How can a small helical protein cover a surface on which greasy side chains lie beside polar and charged ones? Burying the first kind is favorable, while burying the second costs water contacts that must be replaced. That is the problem posed by a site of strands and loops on large ribosomal subunit protein bL21 from Nitratidesulfovibrio vulgaris. All structures and binding effects here are computed predictions, with no laboratory measurement behind them.

Target sequence: MYAIIETGGKQFRVEEGAKIFVEKLVAEAGSEIVIDKVLMLGGGAFSVGAPYVEGAKVTAEVVEHGRGEKLIVFKKWRRNDSRKKQGHRQDFTALKIKAIQA

Starting minibinder, 64 residues: GEEELEEVKKLIEEAAEEAKRKGDKEKYRKLITLLEIFLNNLGNPGPFTPEEYREIIEEILAEN

Each step makes substitutions in the binder and is compared with the parent sequence, the best design so far. Target residues are always marked as such.

Step 1. What does R29K+F48Y+E59L do? R29 in helix 2 touches target A50, F48 in a loop lies against target Y2, I4 and M40, and E59 in helix 3 meets target F46.

Result: The set is expected to reduce affinity. All three positions keep their partners, and Y48 adds a hydrogen bond to target Y2. The contacts do not explain the loss, but they show that an added hydrogen bond is no guarantee of improvement.

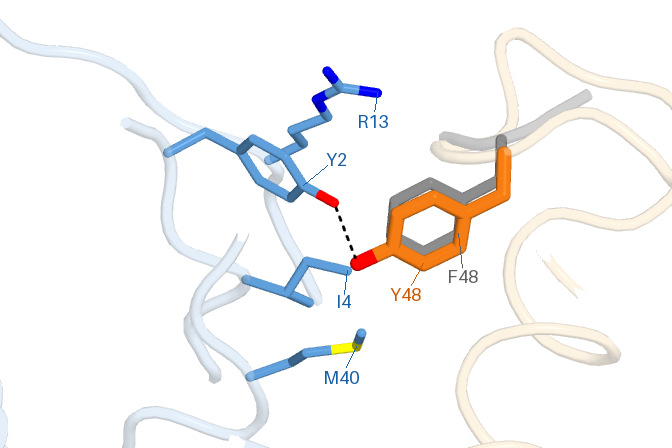
F48Y beside target Y2, I4, R13 and M40, with the old side chain gray, the new one orange and target residues blue. Each close-up shows one of several predicted models, with close polar atoms joined by dashes; the discussion ignores those that don't recur across predictions.

Step 2. How does K30V+F48L+E59G fare? K30 rests on target V48, F48 covers target Y2, I4 and M40, and E59 touches target F46.

Result: A large reduction in affinity is expected, and the binder can no longer be placed reliably. Three contacting side chains shrink at once, and valine and glycine suit helices less well than the residues they replace, so both coverage and fold may suffer.

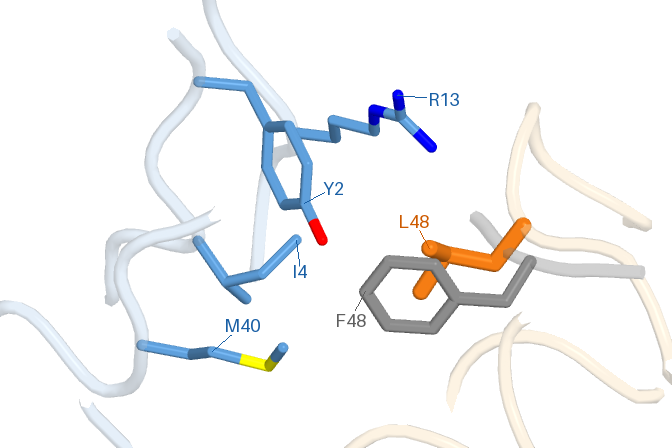
F48L with target Y2, I4, R13 and M40.

Step 3. What follows from E52D alone? E52, in helix 3, has no lasting contact with the target.

Result: The substitution is expected to reduce affinity. D52 keeps the charge on a shorter side chain and also finds no partner, so the contacts offer no explanation.

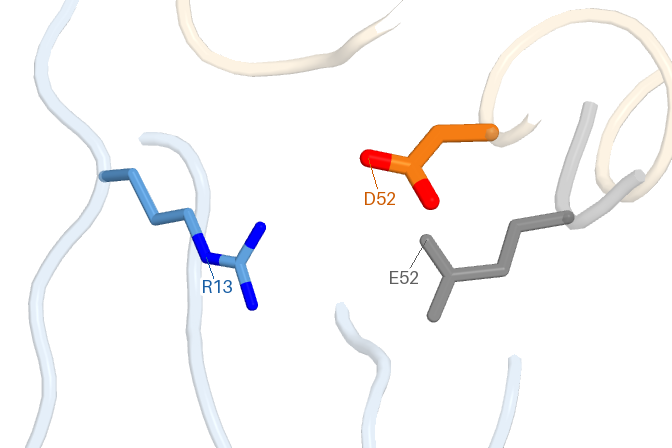
E52D near target R13.

Step 4. What happens with K30M+I56Y? K30 touches target V48, while I56 in helix 3 sits against target M40 and F46.

Result: Affinity is expected to fall sharply, and no dependable binding arrangement emerges. A tyrosine ring may be too bulky for the space isoleucine fills, though the loss of lysine could matter as much.

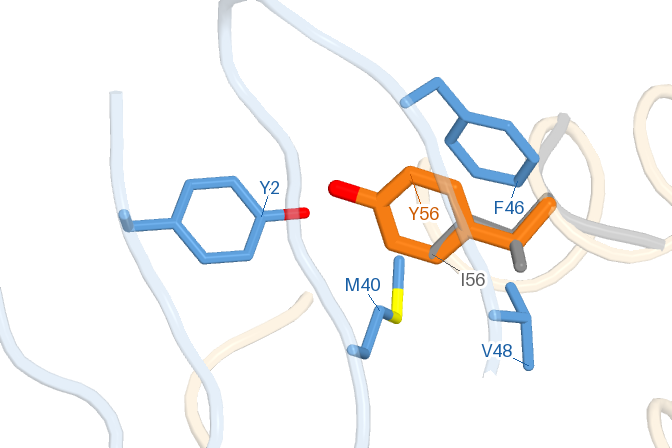
I56Y among target Y2, M40, F46 and V48.

Step 5. What is the effect of N40T+E52D+I56A? N40 in helix 2 lies against target Q11, E52 has no regular partner, and I56 contacts target M40 and F46.

Result: This combination is expected to reduce affinity greatly, leaving the binder's position uncertain. Alanine would cover far less nonpolar surface than isoleucine, a plausible cause that this step does not isolate.

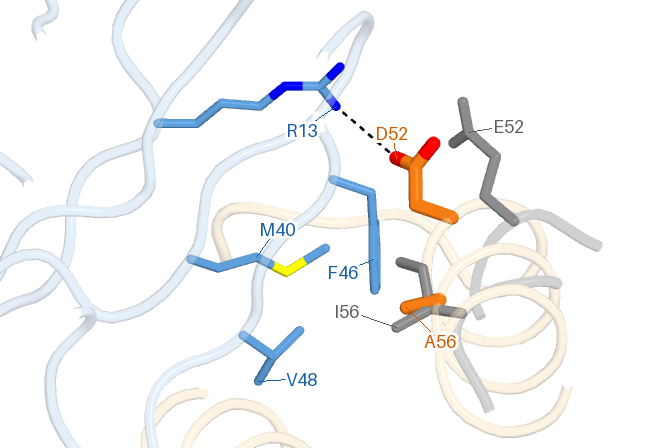
I56A and E52D with target R13, M40, F46 and V48.

Step 6. What does E36R change? E36, in helix 2, only grazes target Q11.

Result: The substitution is expected to enhance affinity, and it enters the parent sequence. R36 forms a salt bridge with target E6, and binder T33 gains a contact with target P51. The likely reason is charge matching: a long, positive side chain replaces a negative one within reach of the target's carboxylate.

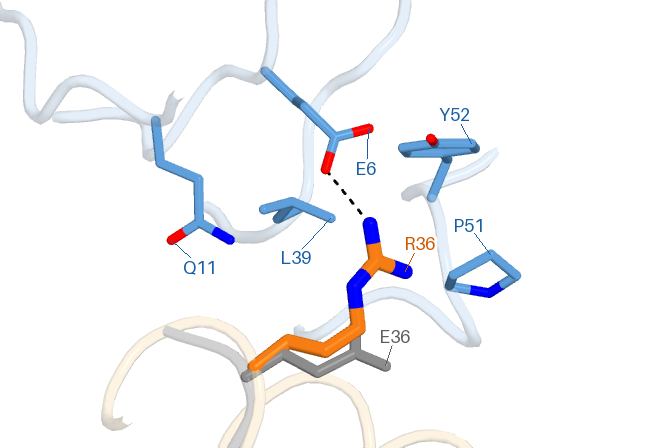
E36R with target E6, Q11, L39, P51 and Y52.

Step 7. How does G46D+E52D compare? Neither G46, in the loop before helix 3, nor E52 touches the target consistently.

Result: Enhanced affinity is expected, and both substitutions are carried forward. Neither aspartate makes a steady contact, but R36 gains a backbone hydrogen bond with target Q11, while binder P47 loses touch with target I4. Replacing a flexible glycine may adjust the loop. However, E52D was unfavorable alone in an earlier background, and the two effects cannot be separated here.

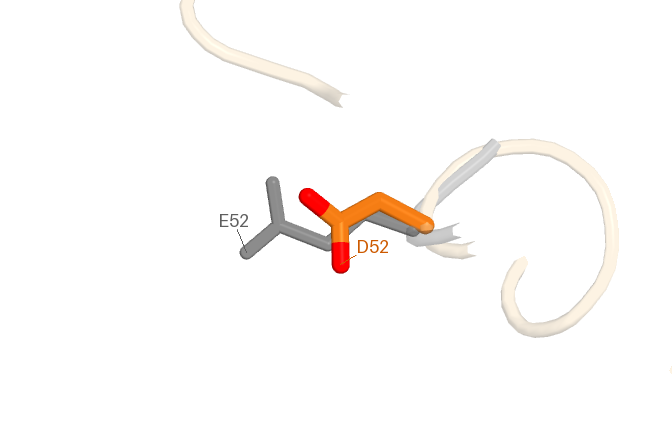
E52D, with no target residue near enough to draw.

Step 8. What comes of K30Y+R36E+I56M? K30 touches target V48 and A50, R36 pairs with target E6 and hydrogen-bonds to target Q11, and I56 meets target M40 and F46.

Result: The expected loss of affinity is large, and the binder sits differently. Y30 now contacts target F46 and V48, M56 contacts target Y2, I4 and M40, and E36 has no stable partner. Losing the salt bridge probably contributes, in line with step 6.

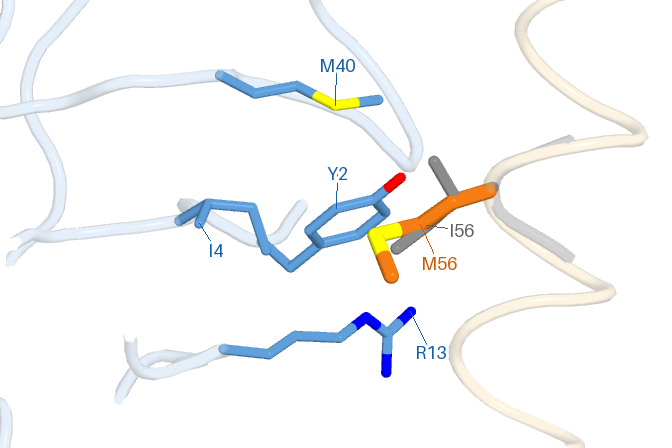
I56M with target Y2, I4, R13 and M40.

Step 9. What does N40T+F48P+E55M bring? N40 touches target Q11, F48 lies against target Y2, I4 and M40, and E55 in helix 3 has no persistent contact.

Result: The trio is expected to enhance affinity and joins the parent sequence. T40 hydrogen-bonds to target Q11, P48 holds on to target I4 and M40, and M55 reaches target F46. Binder L34, P47 and D52 gain contacts with target V48, Y2 and F46, respectively. Binder I37 leaves target I4, and P47 stops resting against target R13 but keeps its backbone hydrogen bond there. Proline may stiffen the loop, and methionine suits an aromatic neighbor, but no single substitution can take the credit.

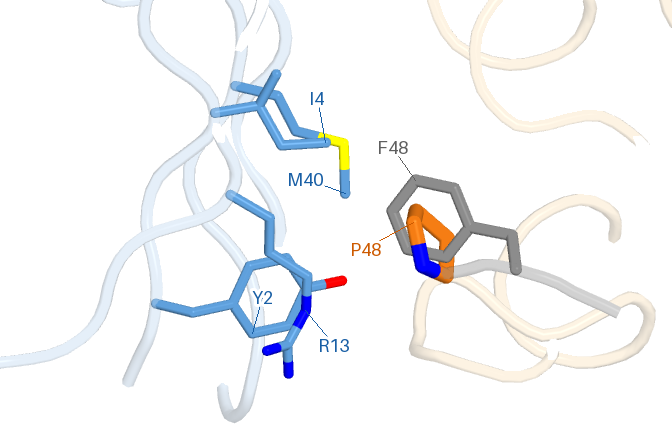
F48P with target Y2, I4, R13 and M40.

Step 10. What happens with G1S+K22R+N41M? G1 at the chain's start and K22 in helix 1 have no regular target partners, and N41 in helix 2 just brushes target Q11.

Result: A steep drop in affinity is expected. S1 and R22 stay unengaged, while M41 meets target I4 and R13. Binder P47 loses target Y2 and its backbone hydrogen bond to target R13, and P48 loses target I4. Binder D46 takes over the bond to target R13 but lies near the like charge of target E15. The methionine may be displacing the loop.

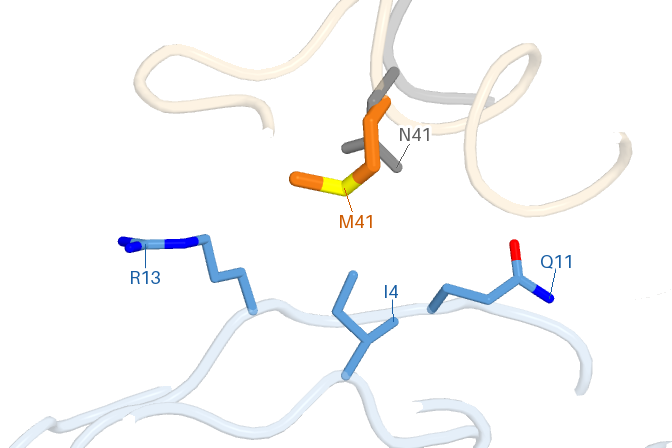
N41M with target I4, Q11 and R13.

Step 11. How does P47H+D52S fare? P47 touches target Y2 and makes a backbone hydrogen bond with target R13, and D52 lies against target F46.

Result: The pair is expected to reduce affinity substantially. H47 only skims target R13, S52 hardly reaches target F46, and binder P48 loses target I4 and M40. New hydrogen bonds, from binder N41 to target Q11 and from D46 to target R13, evidently do not compensate. The proline may be needed to shape the loop.

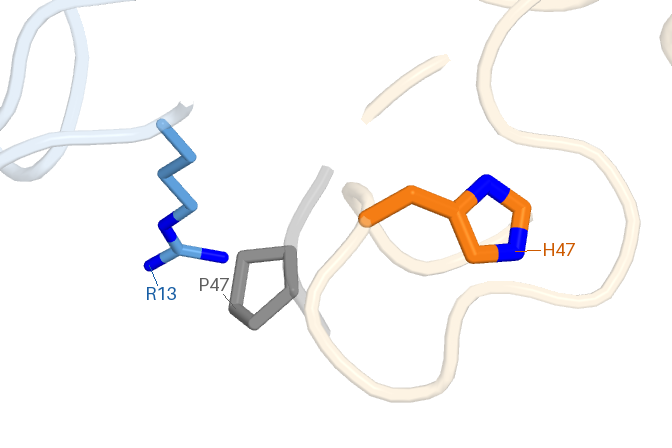
P47H beside target R13.

Step 12. What does N41M do by itself? In the parent sequence, N41 makes only glancing contact with target Q11.

Result: Here too, much weaker affinity is expected. M41 meets target I4 and R13, and the loop contacts shift as in step 10, so this substitution is enough to reproduce that outcome. Its new contacts appear to be worth less than those that P47 and P48 give up.

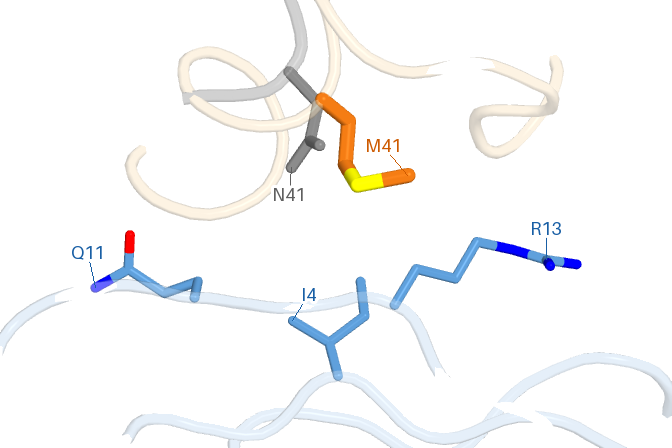
N41M on its own, with target I4, Q11 and R13.

Step 13. What is the effect of R36Y+D52Y+I60L? R36 forms the salt bridge with target E6, D52 touches target F46, and I60 in helix 3 touches target V48.

Result: The substitutions are expected to reduce affinity severely, and they yield no trustworthy placement. Tyrosine cannot supply the positive charge that pairs with target E6, and the added ring at position 52 may crowd the interface.

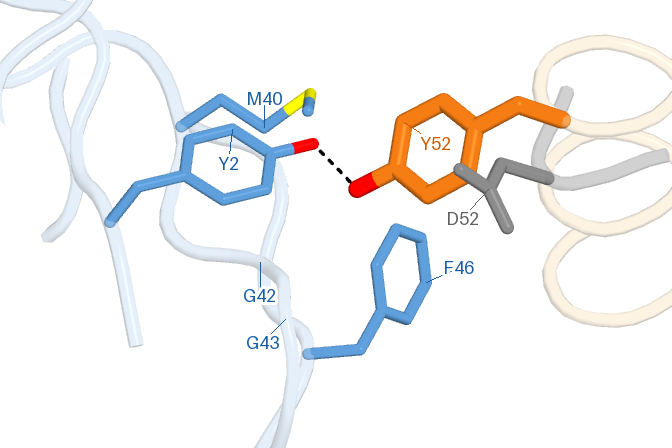
D52Y with target Y2, M40, G42, G43 and F46.

Step 14. What follows from D46L+I60Y? D46 now rests against target R13, and I60 against target V48.

Result: Affinity is expected to decline steeply. L46 and Y60 keep the same partners, but binder I56 loses target M40. The larger tyrosine may nudge helix 3 away, and leucine gives up a negative charge beside an arginine; either could contribute.

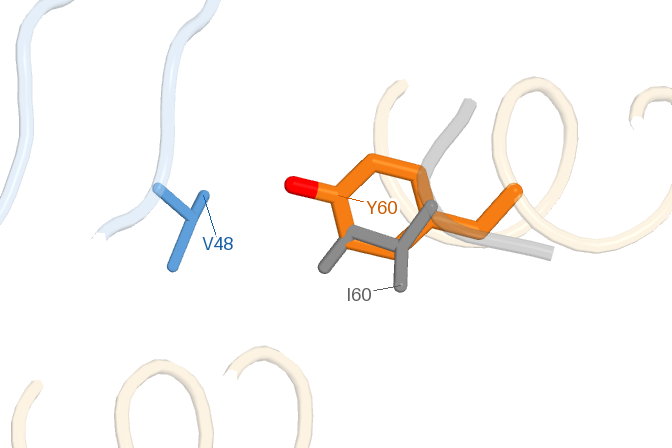
I60Y beside target V48.

Step 15. What does K30I+L34P+I37V do? In helix 2, K30 touches target V48 and A50, L34 touches target V48, and I37 lies against target L39 and M40.

Result: A major loss of affinity is expected, with no well-defined complex. Proline lacks the backbone NH that a helix needs, so P34 is a likely source of trouble, and valine also offers less nonpolar surface at position 37.

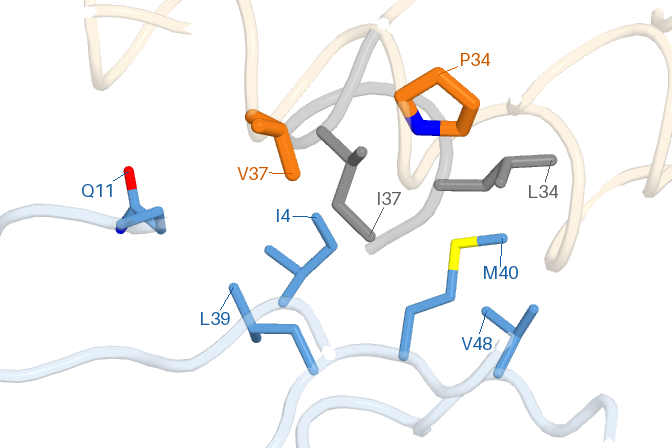
I37V and L34P with target I4, Q11, L39, M40 and V48.

Step 16. How does K30M+T33Y+L34M compare? K30 and L34 both touch target V48, and K30 also meets target A50. T33 nestles among target L39, V48, G49 and P51, hydrogen-bonding to the backbone of target G49.

Result: This set is expected to reduce affinity drastically, and the binder finds no convincing position. Tyrosine probably cannot fit threonine's small niche or reproduce its hydrogen bond, although it is not tested alone.

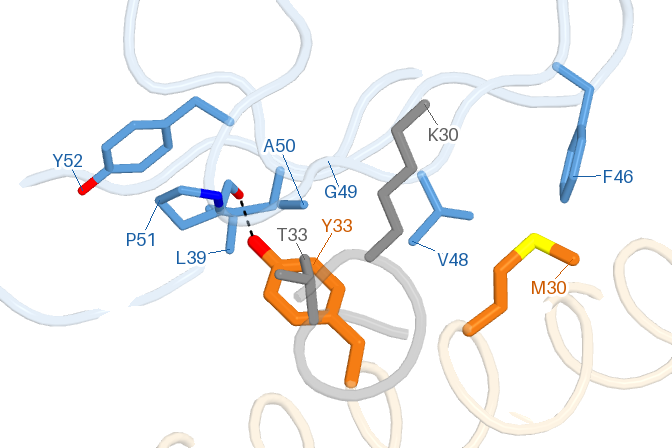
T33Y and K30M with target L39, F46, V48, G49, A50, P51 and Y52.

Step 17. What comes of E18R? E18, in helix 1, has no sustained contact with the target.

Result: The expected reduction in affinity is large. R18 has no partner either, yet P47 and P48 lose the same contacts as with N41M, and D46 again hydrogen-bonds to target R13. The contacts do not show how the effect travels. They do suggest that the modelled loop is easily disturbed, even without direct crowding.

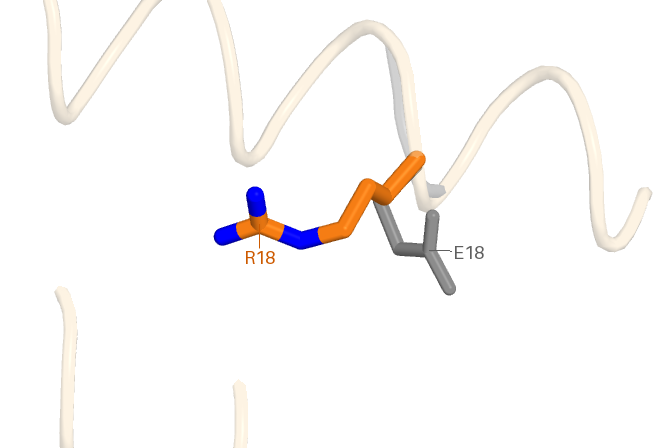
E18R, with no target residue close enough to show.

Step 18. What happens with I32M+E58R? Neither I32 in helix 2 nor E58 in helix 3 engages the target steadily.

Result: The pair is expected to reduce affinity greatly, though both new residues remain without target partners. Binder T33 loses target L39, T40 loses its hydrogen bond to target Q11, and P47 loses target Y2. Meanwhile binder N41 and D52 hydrogen-bond to target Q11 and Y2, respectively, and I56 reaches target V48. Altered packing or charge within the binder may be shifting its binding face.

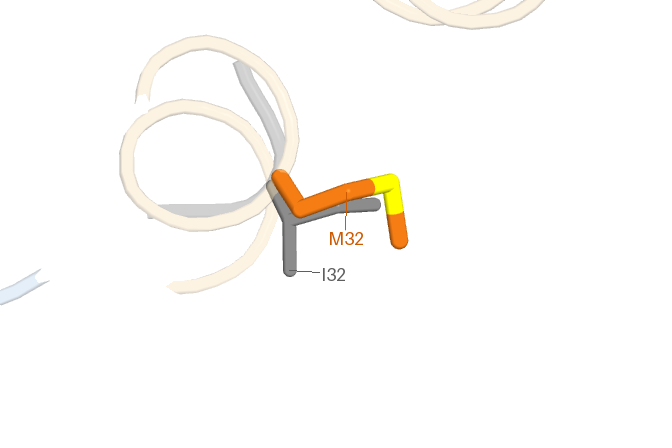
I32M, with no target residue within drawing range.

Step 19. What does N44R change? N44, in the loop after helix 2, has no lasting target contact.

Result: Affinity is expected to stay about the same, so the parent sequence is kept. R44 hydrogen-bonds to the backbone of target Q11, a gain perhaps offset by the cost of ordering a long, hydrated side chain.

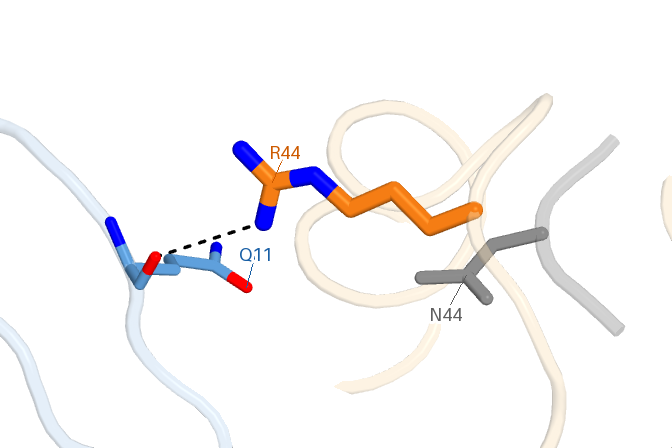
N44R beside target Q11.

The best design overall comes from step 9 and carries E36R+N40T+G46D+F48P+E52D+E55M. Its interface is modelled with confidence, and its affinity is expected to be much greater than that of the starting design.

Final sequence: GEEELEEVKKLIEEAAEEAKRKGDKEKYRKLITLLRIFLTNLGNPDPPTPEDYRMIIEEILAEN

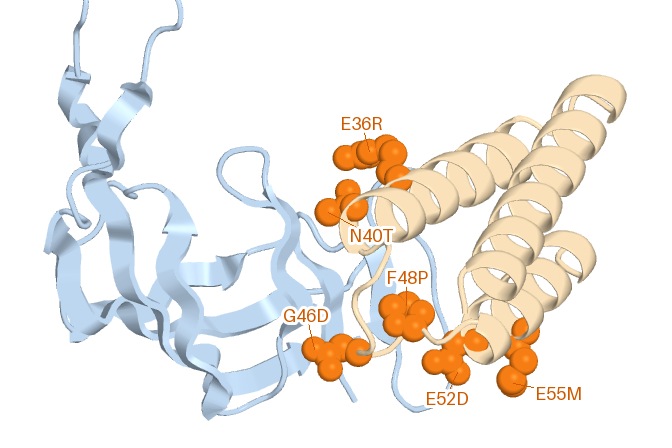
The final complex, with the target pale blue, the binder pale orange and side chains that differ from the start as orange spheres.

What does this target want from a binder? The predictions favor moderately sized nonpolar side chains over its greasy center: binder L34 and I60 on target V48, I37 on target L39 and M40, and M55 and I56 on target F46, with I56 also covering target M40. They favor a small hydrogen-bonding residue at position 33, against the backbone of target G49, flanked by the long side chains of R29 and K30. At the polar edge they favor a positive residue at position 36 for target E6, the best-isolated gain, and a compact polar one such as T40 for target Q11. In the loop, P47 and P48 cover target Y2, I4 and M40 and provide a backbone hydrogen bond to target R13, with D46 and D52 touching target R13 and F46 on either side.

The predictions disfavor methionine at position 41 and arginine at position 18. Less certainly, since these changes come in combinations, they disfavor tyrosine at positions 33, 56 and 60, proline within helix 2, and replacing K30 or P47. A new contact should be weighed against those it displaces, and even positions away from the interface need checking.